User: The target is the DUF4238 domain-containing protein from Sphingomonadales.

Target sequence: MREDMPPPRKHHYLPEWYLSRWKRPWNGKEVIWEFGRVGPKKKLHSRYRHPSATGYAIDLYTIPNRDPEDASEIETKLLQFVDDRGAKAIAMAERNELAGPEDKVGLVRFMLSMLHRSPERIEFLENRLREDLFENPLFADEDPSVFRAGALNVFVDLVQSQAMIERMMELSVFIINLNDNAYDLMTSDSPLMMSNGLAHRDAFVILPTGPRTLVMLAENKSLPQHVAGYSGKIVSKAMNDAVIVQAKKLVFGADRRQERFIDNRLNRPVAQSAKSIDPVTGLVKWKI

Starting minibinder: MLKLKYAIFKLLVLIIMVDYGLGDEFEDAVKDKYEDYQEEVDDILDDYVESGEDDEDEAVEKAIKASKKFIKELIKEAKKMKKKNR

Folding the sequences together gives this model.
Amino acid sequence: MREDMPPPRKHHYLPEWYLSRWKRPWNGKEVIWEFGRVGPKKKLHSRYRHPSATGYAIDLYTIPNRDPEDASEIETKLLQFVDDRGAKAIAMAERNELAGPEDKVGLVRFMLSMLHRSPERIEFLENRLREDLFENPLFADEDPSVFRAGALNVFVDLVQSQAMIERMMELSVFIINLNDNAYDLMTSDSPLMMSNGLAHRDAFVILPTGPRTLVMLAENKSLPQHVAGYSGKIVSKAMNDAVIVQAKKLVFGADRRQERFIDNRLNRPVAQSAKSIDPVTGLVKWKI
Amino acid sequence: MLKLKYAIFKLLVLIIMVDYGLGDEFEDAVKDKYEDYQEEVDDILDDYVESGEDDEDEAVEKAIKASKKFIKELIKEAKKMKKKNR
Repeated sequence: MREDMPPPRKHHYLPEWYLSRWKRPWNGKEVIWEFGRVGPKKKLHSRYRHPSATGYAIDLYTIPNRDPEDASEIETKLLQFVDDRGAKAIAMAERNELAGPEDKVGLVRFMLSMLHRSPERIEFLENRLREDLFENPLFADEDPSVFRAGALNVFVDLVQSQAMIERMMELSVFIINLNDNAYDLMTSDSPLMMSNGLAHRDAFVILPTGPRTLVMLAENKSLPQHVAGYSGKIVSKAMNDAVIVQAKKLVFGADRRQERFIDNRLNRPVAQSAKSIDPVTGLVKWKI
Repeated sequence: MLKLKYAIFKLLVLIIMVDYGLGDEFEDAVKDKYEDYQEEVDDILDDYVESGEDDEDEAVEKAIKASKKFIKELIKEAKKMKKKNR
């Protein structure tokens, strides 16, 4: 159907299938809850959404100055593939069926992409490129779109980093399931938790994948066993704290019960993180 | 061997080539610079992975710096080739 379909204009930085993992019945609908600050007073606002109606920005990954067929190539050839393989790999991991490296690399690529996909990350890359080059005489005749093109190029390089993928593939995959006494996990526009550097034996990469599930990459079972020693309430609160504190604009959850917890943390000048830095080694520690 | 089948994409080279109306000779002329850029980014991310001392934001800043150098080299070459083609 390649020739018959226009390029998509909604570019999802959080895939619909991923957000759909937080869907819950509410007033005869299957919805998720979106939280963000609005207006000059930065009041927290909540609203229900279908997962397809959020977690995107218009033309986020559109390649400037290209024919329409080619302009969405990042979305249609890279991110759609990463997302489809990520969905498959997470489902396999939850069934204890993630066995081969081809399926595991699908999980790894999806998790790595979550570090860089937000509109705020793309704008940051673009602004940093523009900052030093805007006044350079070499660029006097250049269309400003070259800075967007550069930002997307860096984004593609970061998402496809062989060094990051190879190291993350060396880590083992663990699923952490929280019991009924836990708080629901939330997600955000920046939901991935990663230790500072990945060489240390206590390295971790953690992603919430539903209201009661986490996917963890770690060197061995020591870290997931340590986490299992805490109650689900302690673990879920620590994860939600980290996810909300690092969010750029939007937090998502299955209901509104944690609205005050979000309001106390989202986009606050002084915010806590679930992770800490060892003052001697400089390595990030998981703090429960 | 864990590459994405469809994922390697010389995005910036292709965009500049099209913008300046240049053909394959531009891609050939910048091939070594592209490879040097790729190696530099790979080295930056290897250092991040191996050292544990840089945070992820610092590694991204270094990758931005490498990208600035690469973009300048591409524009210089493109302008040079556009002059030859006049």

Model: All structures and outcomes discussed here are computed predictions, and none is an experimental measurement.

User: What does I8F do, in the loop before the binder's first helix?

Model: It is predicted to improve binding, and this mutant becomes the running best. Binder Ile8 has no stable partner, whereas Phe8 lies against target Val146, Ala149, Gly150 and Asn153, and the binder shifts. The small alanine and glycine probably leave room for a broad ring against this target helix.

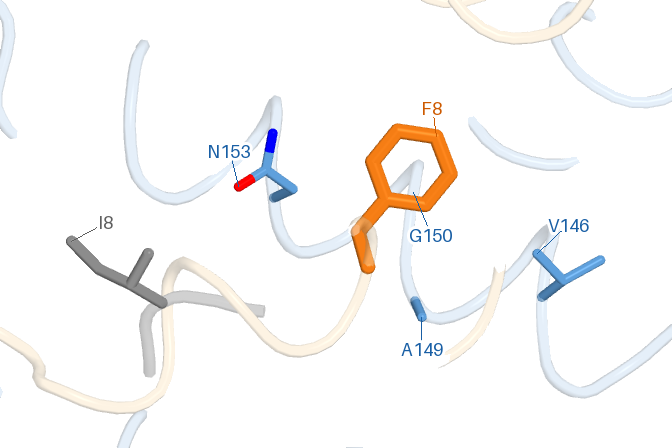
I8F with the old binder overlaid on the new pose: old side chain gray, new one orange, and target Val146, Ala149, Gly150 and Asn153 blue. Throughout, dashed lines are the polar contacts of just the one model drawn; the description keeps to bonds found in a majority of the models.

User: What about L12K, in helix 1?

Model: The predicted effect is strongly negative, so the leucine stays. Binder Leu12 touches target Phe139 and Val146, while Lys12 forms a salt bridge with target Asp157 and the binder sits in a different pose. The charge pair apparently cannot make up for the lost hydrophobic contacts.

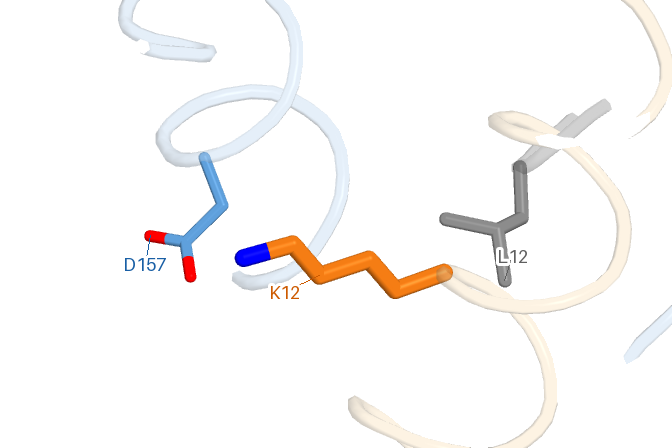
L12K beside target Asp157, with the old binder overlaid on the new pose.

User: How does Y48F+D54E fare, in helix 2 and the following loop?

Model: This mutant is predicted to bind more tightly, and both swaps join the running best. Binder Phe48 keeps the tyrosine's contacts with target Met164, Met194 and Gly197, a largely nonpolar patch that may have no use for a hydroxyl. Binder Asp54 only grazes target Asn196 and Gly197, while Glu54 makes a backbone-to-backbone hydrogen bond with that glycine. Either swap could account for the gain.

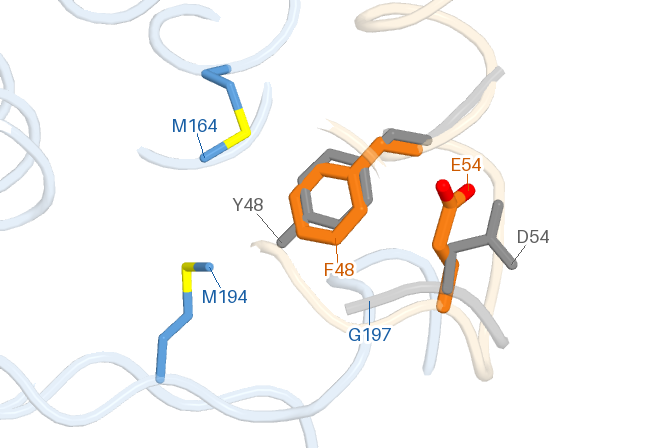
Y48F+D54E with target Met164, Met194 and Gly197.

User: And D19K+E53D, in helix 1 and the loop after helix 2?

Model: The pair is predicted to be harmful and is dropped. Binder residue 19 touches target Leu138 with either charge. Binder Glu53 has a backbone hydrogen bond to target Asn196, which fades to a glancing contact with Asp53, and binder Phe48 loses target Gly197. A loosened loop is plausible, although the charge reversal may contribute too.

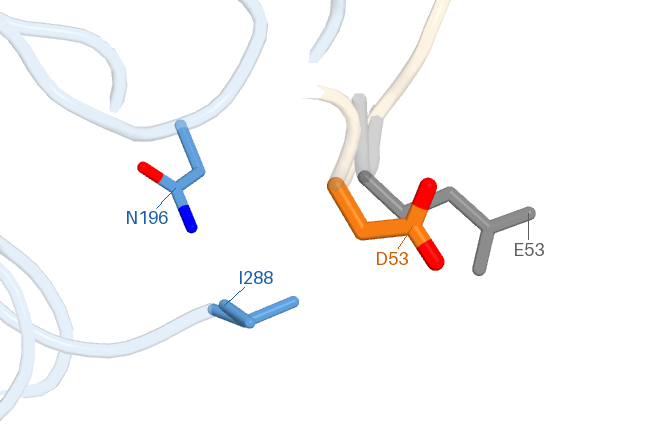
E53D with target Asn196 and Ile288.

User: What happens with L4F+E61K, in the opening loop and helix 3?

Model: It is predicted to bind more weakly, so the running best stands. Binder Leu4 rests against target Glu73, Ile74 and Val156; Phe4 meets target Lys77, Leu78 and Phe81 instead. The pose shifts, and binder Phe8 loses target Ala149 and Gly150. Binder Lys61 touches target Phe124 but replaces a salt bridge to target Arg128 with neighboring positive charges. This mutant alone cannot separate those effects.

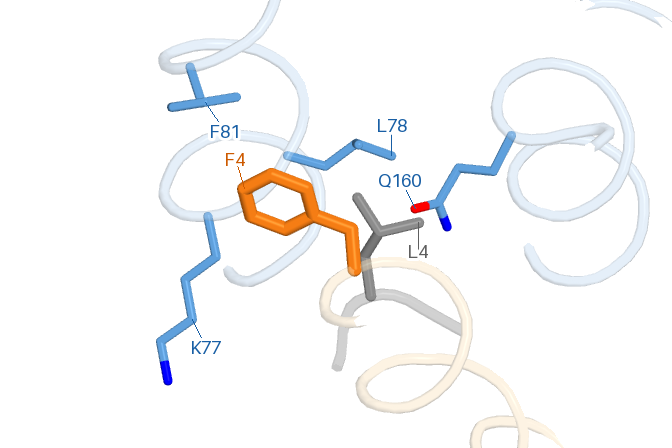
L4F with target Lys77, Leu78, Phe81 and Gln160, the old binder overlaid on the new pose.

User: What about I15L+F48M, in helices 1 and 2?

Model: It is far inferior by the score, and neither swap is kept. Binder Ile15 touches target Leu138 and Val146, but Leu15 retains only the valine. Binder Met48 keeps target Met164 while losing Met194 and Gly197, and the backbone bond from binder Glu54 disappears. Both swaps remain hydrophobic, which suggests that shape matters: a flexible methionine may be a poor substitute for a flat ring, or the branching at position 15 may count.

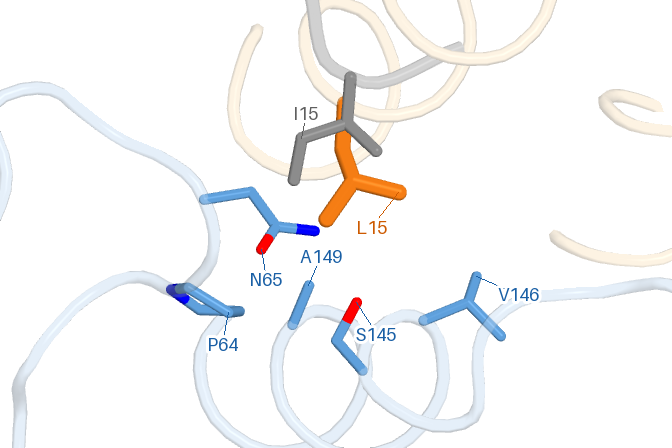
I15L with target Pro64, Asn65, Ser145, Val146 and Ala149, the old binder overlaid on the new pose.

User: How does K5R+A63V do, in the opening loop and helix 3?

Model: The predicted effect is positive, making this the running best. Binder Lys5 has a hydrogen bond to target Asn153 and a salt bridge to Asp157, whereas Arg5 has no lasting contact. Binder Ala63 skims target Val154, and Val63 skims both Val154 and Leu158. These contacts do not explain the gain. It may come from the accompanying shift, which brings binder Tyr6 against target Lys77 and binder Phe8 against target Glu73 and Ile74.

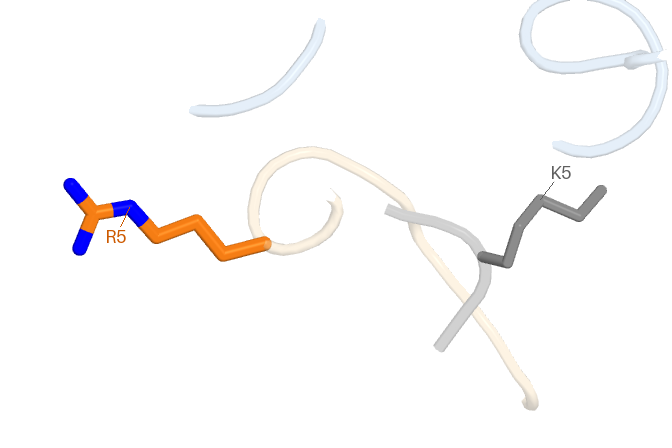
K5R with the old binder overlaid on the new pose and no target residue near enough to draw.

User: What does I15G+K72R do, in helices 1 and 3?

Model: It is predicted to impair binding and is set aside. Binder Ile15 now lies against target Ile63 and Ala149, while Gly15 merely brushes target Asn65. Binder Lys72 spans target Leu133, Leu138 and Phe139, but Arg72 keeps only the last. Both swaps give up nonpolar contact, and glycine may also destabilize the helix.

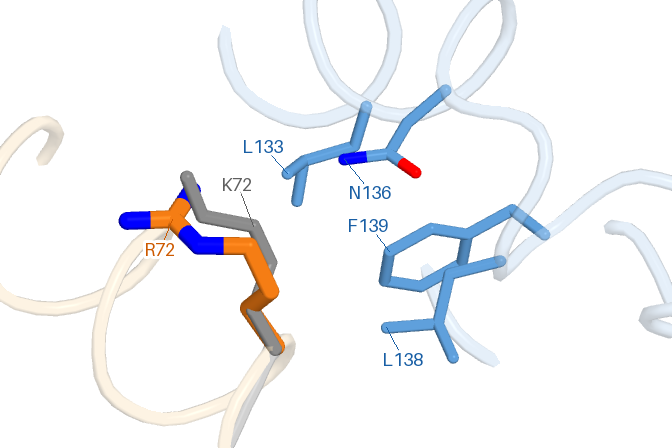
K72R with target Leu133, Asn136, Leu138 and Phe139.

User: And S67H, in helix 3?

Model: It is predicted to be harmless but offers no clear gain, so the serine stays. Binder Ser67 hardly reaches target Leu129, Gly150 and Val154. His67 settles against them and hydrogen-bonds to target Asn153. Meanwhile, binder Tyr6 loses target Lys77 and binder Phe8 loses target Glu73 and Leu78, so gains and losses may cancel.

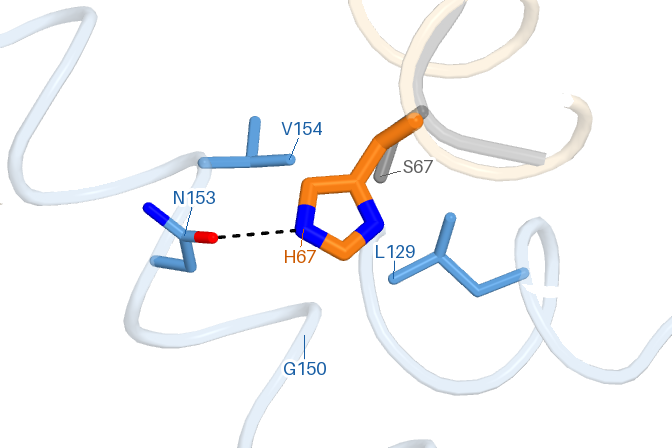
S67H with target Leu129, Gly150, Asn153 and Val154.

User: What about V63W, a turn earlier in that helix?

Model: This mutant is predicted to bind much more weakly, and the valine stays. Binder Val63 only grazes target Val154 and Leu158, while Trp63 presses against both and against target Asp157. The binder shifts, and its Tyr6 and Phe8 lose contacts with target Glu73, Lys77 and Leu78. The large ring probably cannot fit without displacing other parts of the interface.

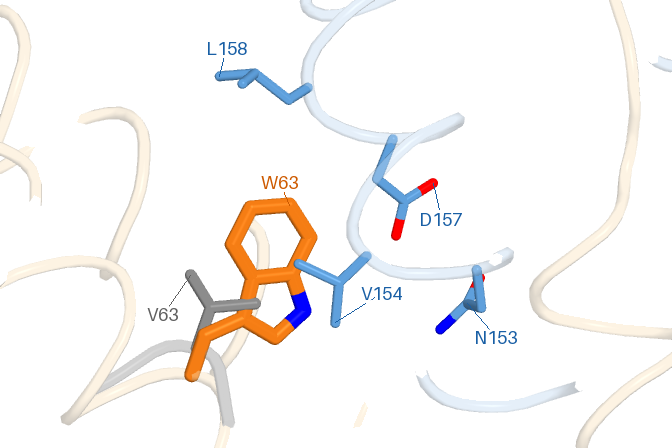
V63W with target Asn153, Val154, Asp157 and Leu158.

User: How does Y37E+K76Q fare, in helices 2 and 3?

Model: Its predicted effect is negative, leaving the running best unchanged. Binder Tyr37 hydrogen-bonds to target Asn153 and Asp157; Glu37 loses those bonds and puts a negative charge near the aspartate. Binder Gln76 keeps the lysine's contact with target Leu138. That makes Y37E the likelier cause, though it is not isolated.

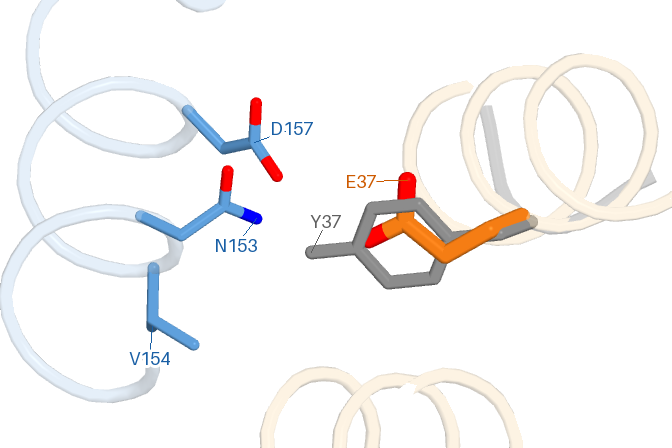
Y37E with target Asn153, Val154 and Asp157.

User: What does K76F do on its own?

Model: It is predicted to be harmful and is not kept. Binder Lys76 leans on target Leu138, but Phe76 finds no steady partner. Elsewhere, binder Phe8 loses its backbone bond to target Gln160. Since lysine and glutamine both reach the leucine, a flexible chain may suit this spot better than a rigid ring.

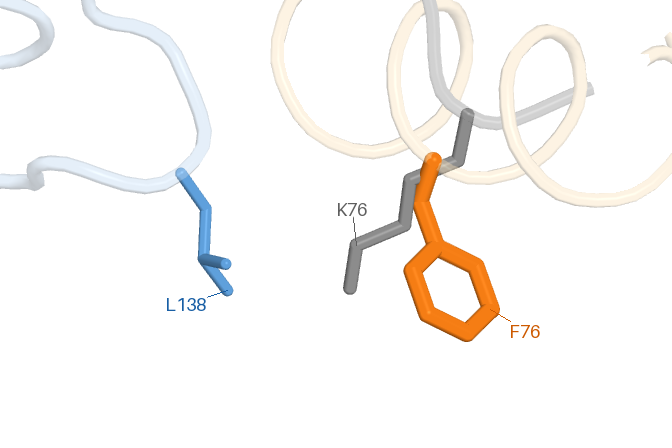
K76F with target Leu138.

User: And E61K by itself?

Model: The predicted effect is about neutral, and the glutamate stays. Binder Glu61 forms a salt bridge with target Arg128, while Lys61 places a like charge beside it, and binder Tyr6 loses target Lys77. The bridge seems dispensable, perhaps because water screens the charges. This points toward L4F in the earlier L4F+E61K mutant, though the running best has changed since then.

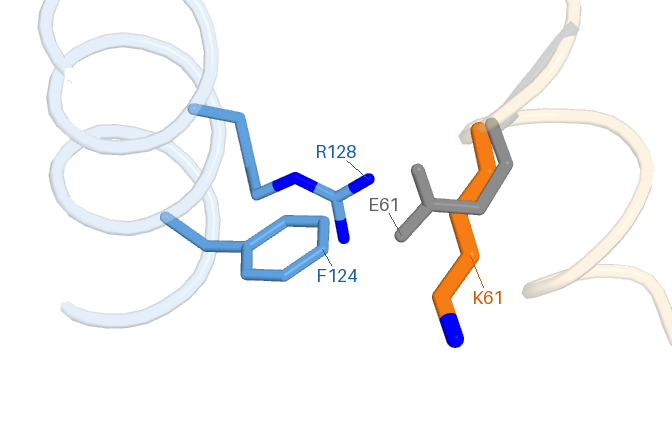
E61K with target Phe124 and Arg128.

User: What happens with F8K+D19E, in the opening loop and helix 1?

Model: It is inferior by the score and is dropped. Binder Phe8 nestles among target Glu73, Ile74, Leu78 and Val156, with a backbone bond to Gln160. Lys8 holds none of these, and binder Phe9 moves onto much of the patch, suggesting that it favors a nonpolar ring. Binder Asp19 hydrogen-bonds to target Asn65, whereas Glu19 sits near the like charge of target Glu142. Both changes could contribute.

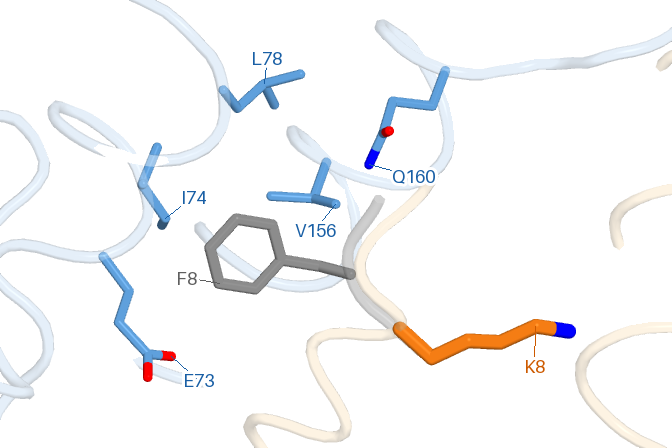
F8K with target Glu73, Ile74, Leu78, Val156 and Gln160.

User: What about Y20E+E53D, in helix 1 and the loop after helix 2?

Model: The pair is predicted to impair binding greatly, so neither swap is carried forward. Binder Tyr20 lies against target Glu142 and hydrogen-bonds to it; Glu20 has no stable contact, plausibly because the acids repel. Binder Asp53 again loses the backbone bond to target Asn196. Both mutants containing E53D fare worse, but each has another swap, so its share is uncertain.

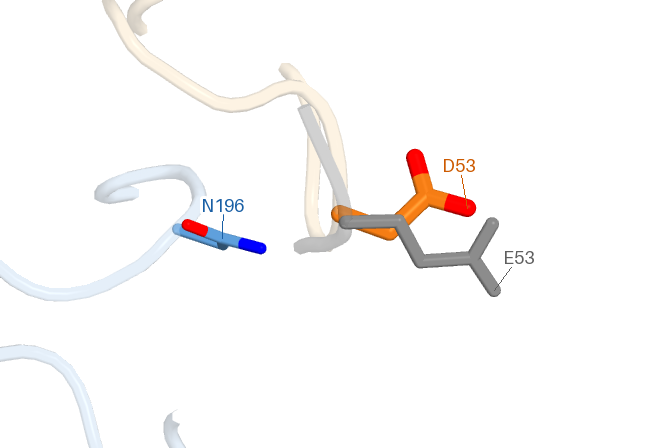
E53D with target Asn196.

User: How does L2F do, near the binder's N-terminus?

Model: It is about level by the score, and the leucine stays. Binder Leu2 lightly brushes target Val105 and Arg109. Phe2 contacts target Pro101, Val105 and Ile165 and makes a backbone hydrogen bond to Arg109. The added contacts bring no clear benefit, possibly because the chain end is mobile.

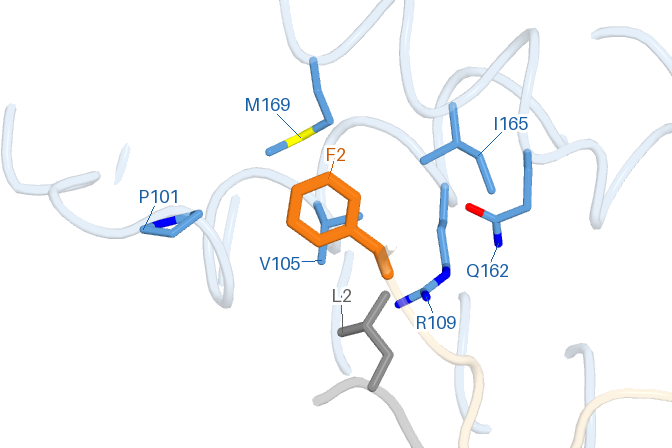
L2F with target Pro101, Val105, Arg109 and Ile165, the old binder overlaid on the new pose.

User: Which design comes out best overall?

Model: The one carrying K5R+I8F+Y48F+D54E+A63V. It is far superior to the start by the score, and its interface is predicted with confidence.

Final sequence: MLKLRYAFFKLLVLIIMVDYGLGDEFEDAVKDKYEDYQEEVDDILDDFVESGEEDEDEAVEKVIKASKKFIKELIKEAKKMKKKNR

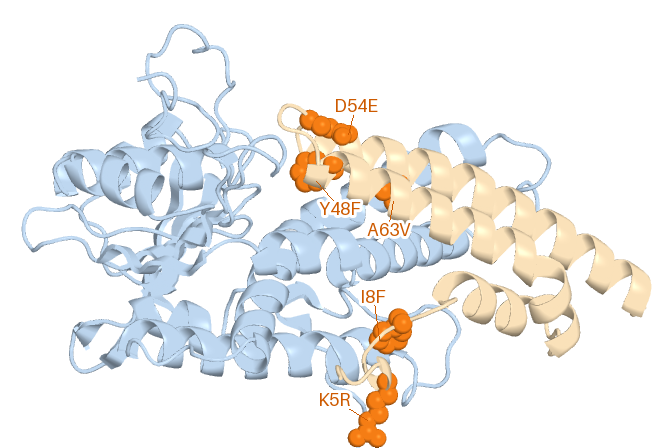
The final complex, with the target pale blue, the binder pale orange and side chains that differ from the start as orange spheres.

User: What does this target want from a binder?

Model: The predictions favor well-fitted hydrophobic side chains supported by hydrogen bonds. Phenylalanine at binder position 8 has the clearest support, as the only swap predicted to be helpful alone. Binder Leu12 and Ile15 supply nonpolar contact around target Ala149, and binder Phe48 puts a ring against target Met164 and Met194. In helix 3, binder Ile64, Ile71, Lys72 and Ile75 cover the target's nonpolar stretch from Phe124 to Phe139, though those isoleucines are untested.

Among polar contacts, the predictions favor binder Tyr20 beside target Glu142, binder Tyr37 beside target Asn153 and Asp157, and binder Glu53 and Glu54 making backbone bonds to target Asn196 and Gly197. These preferences, like those at positions 15 and 48, rest on paired swaps.

On the binder, the predictions argue against lysine at 12, tryptophan in place of a small residue at 63, and phenylalanine in place of a flexible chain at 76. More tentatively, they disfavor acids facing target Glu142 or Asp157. Extra contacts at binder positions 2 and 67, or the salt bridge at 61, make little difference to predicted binding, so a new contact is best judged together with what it displaces.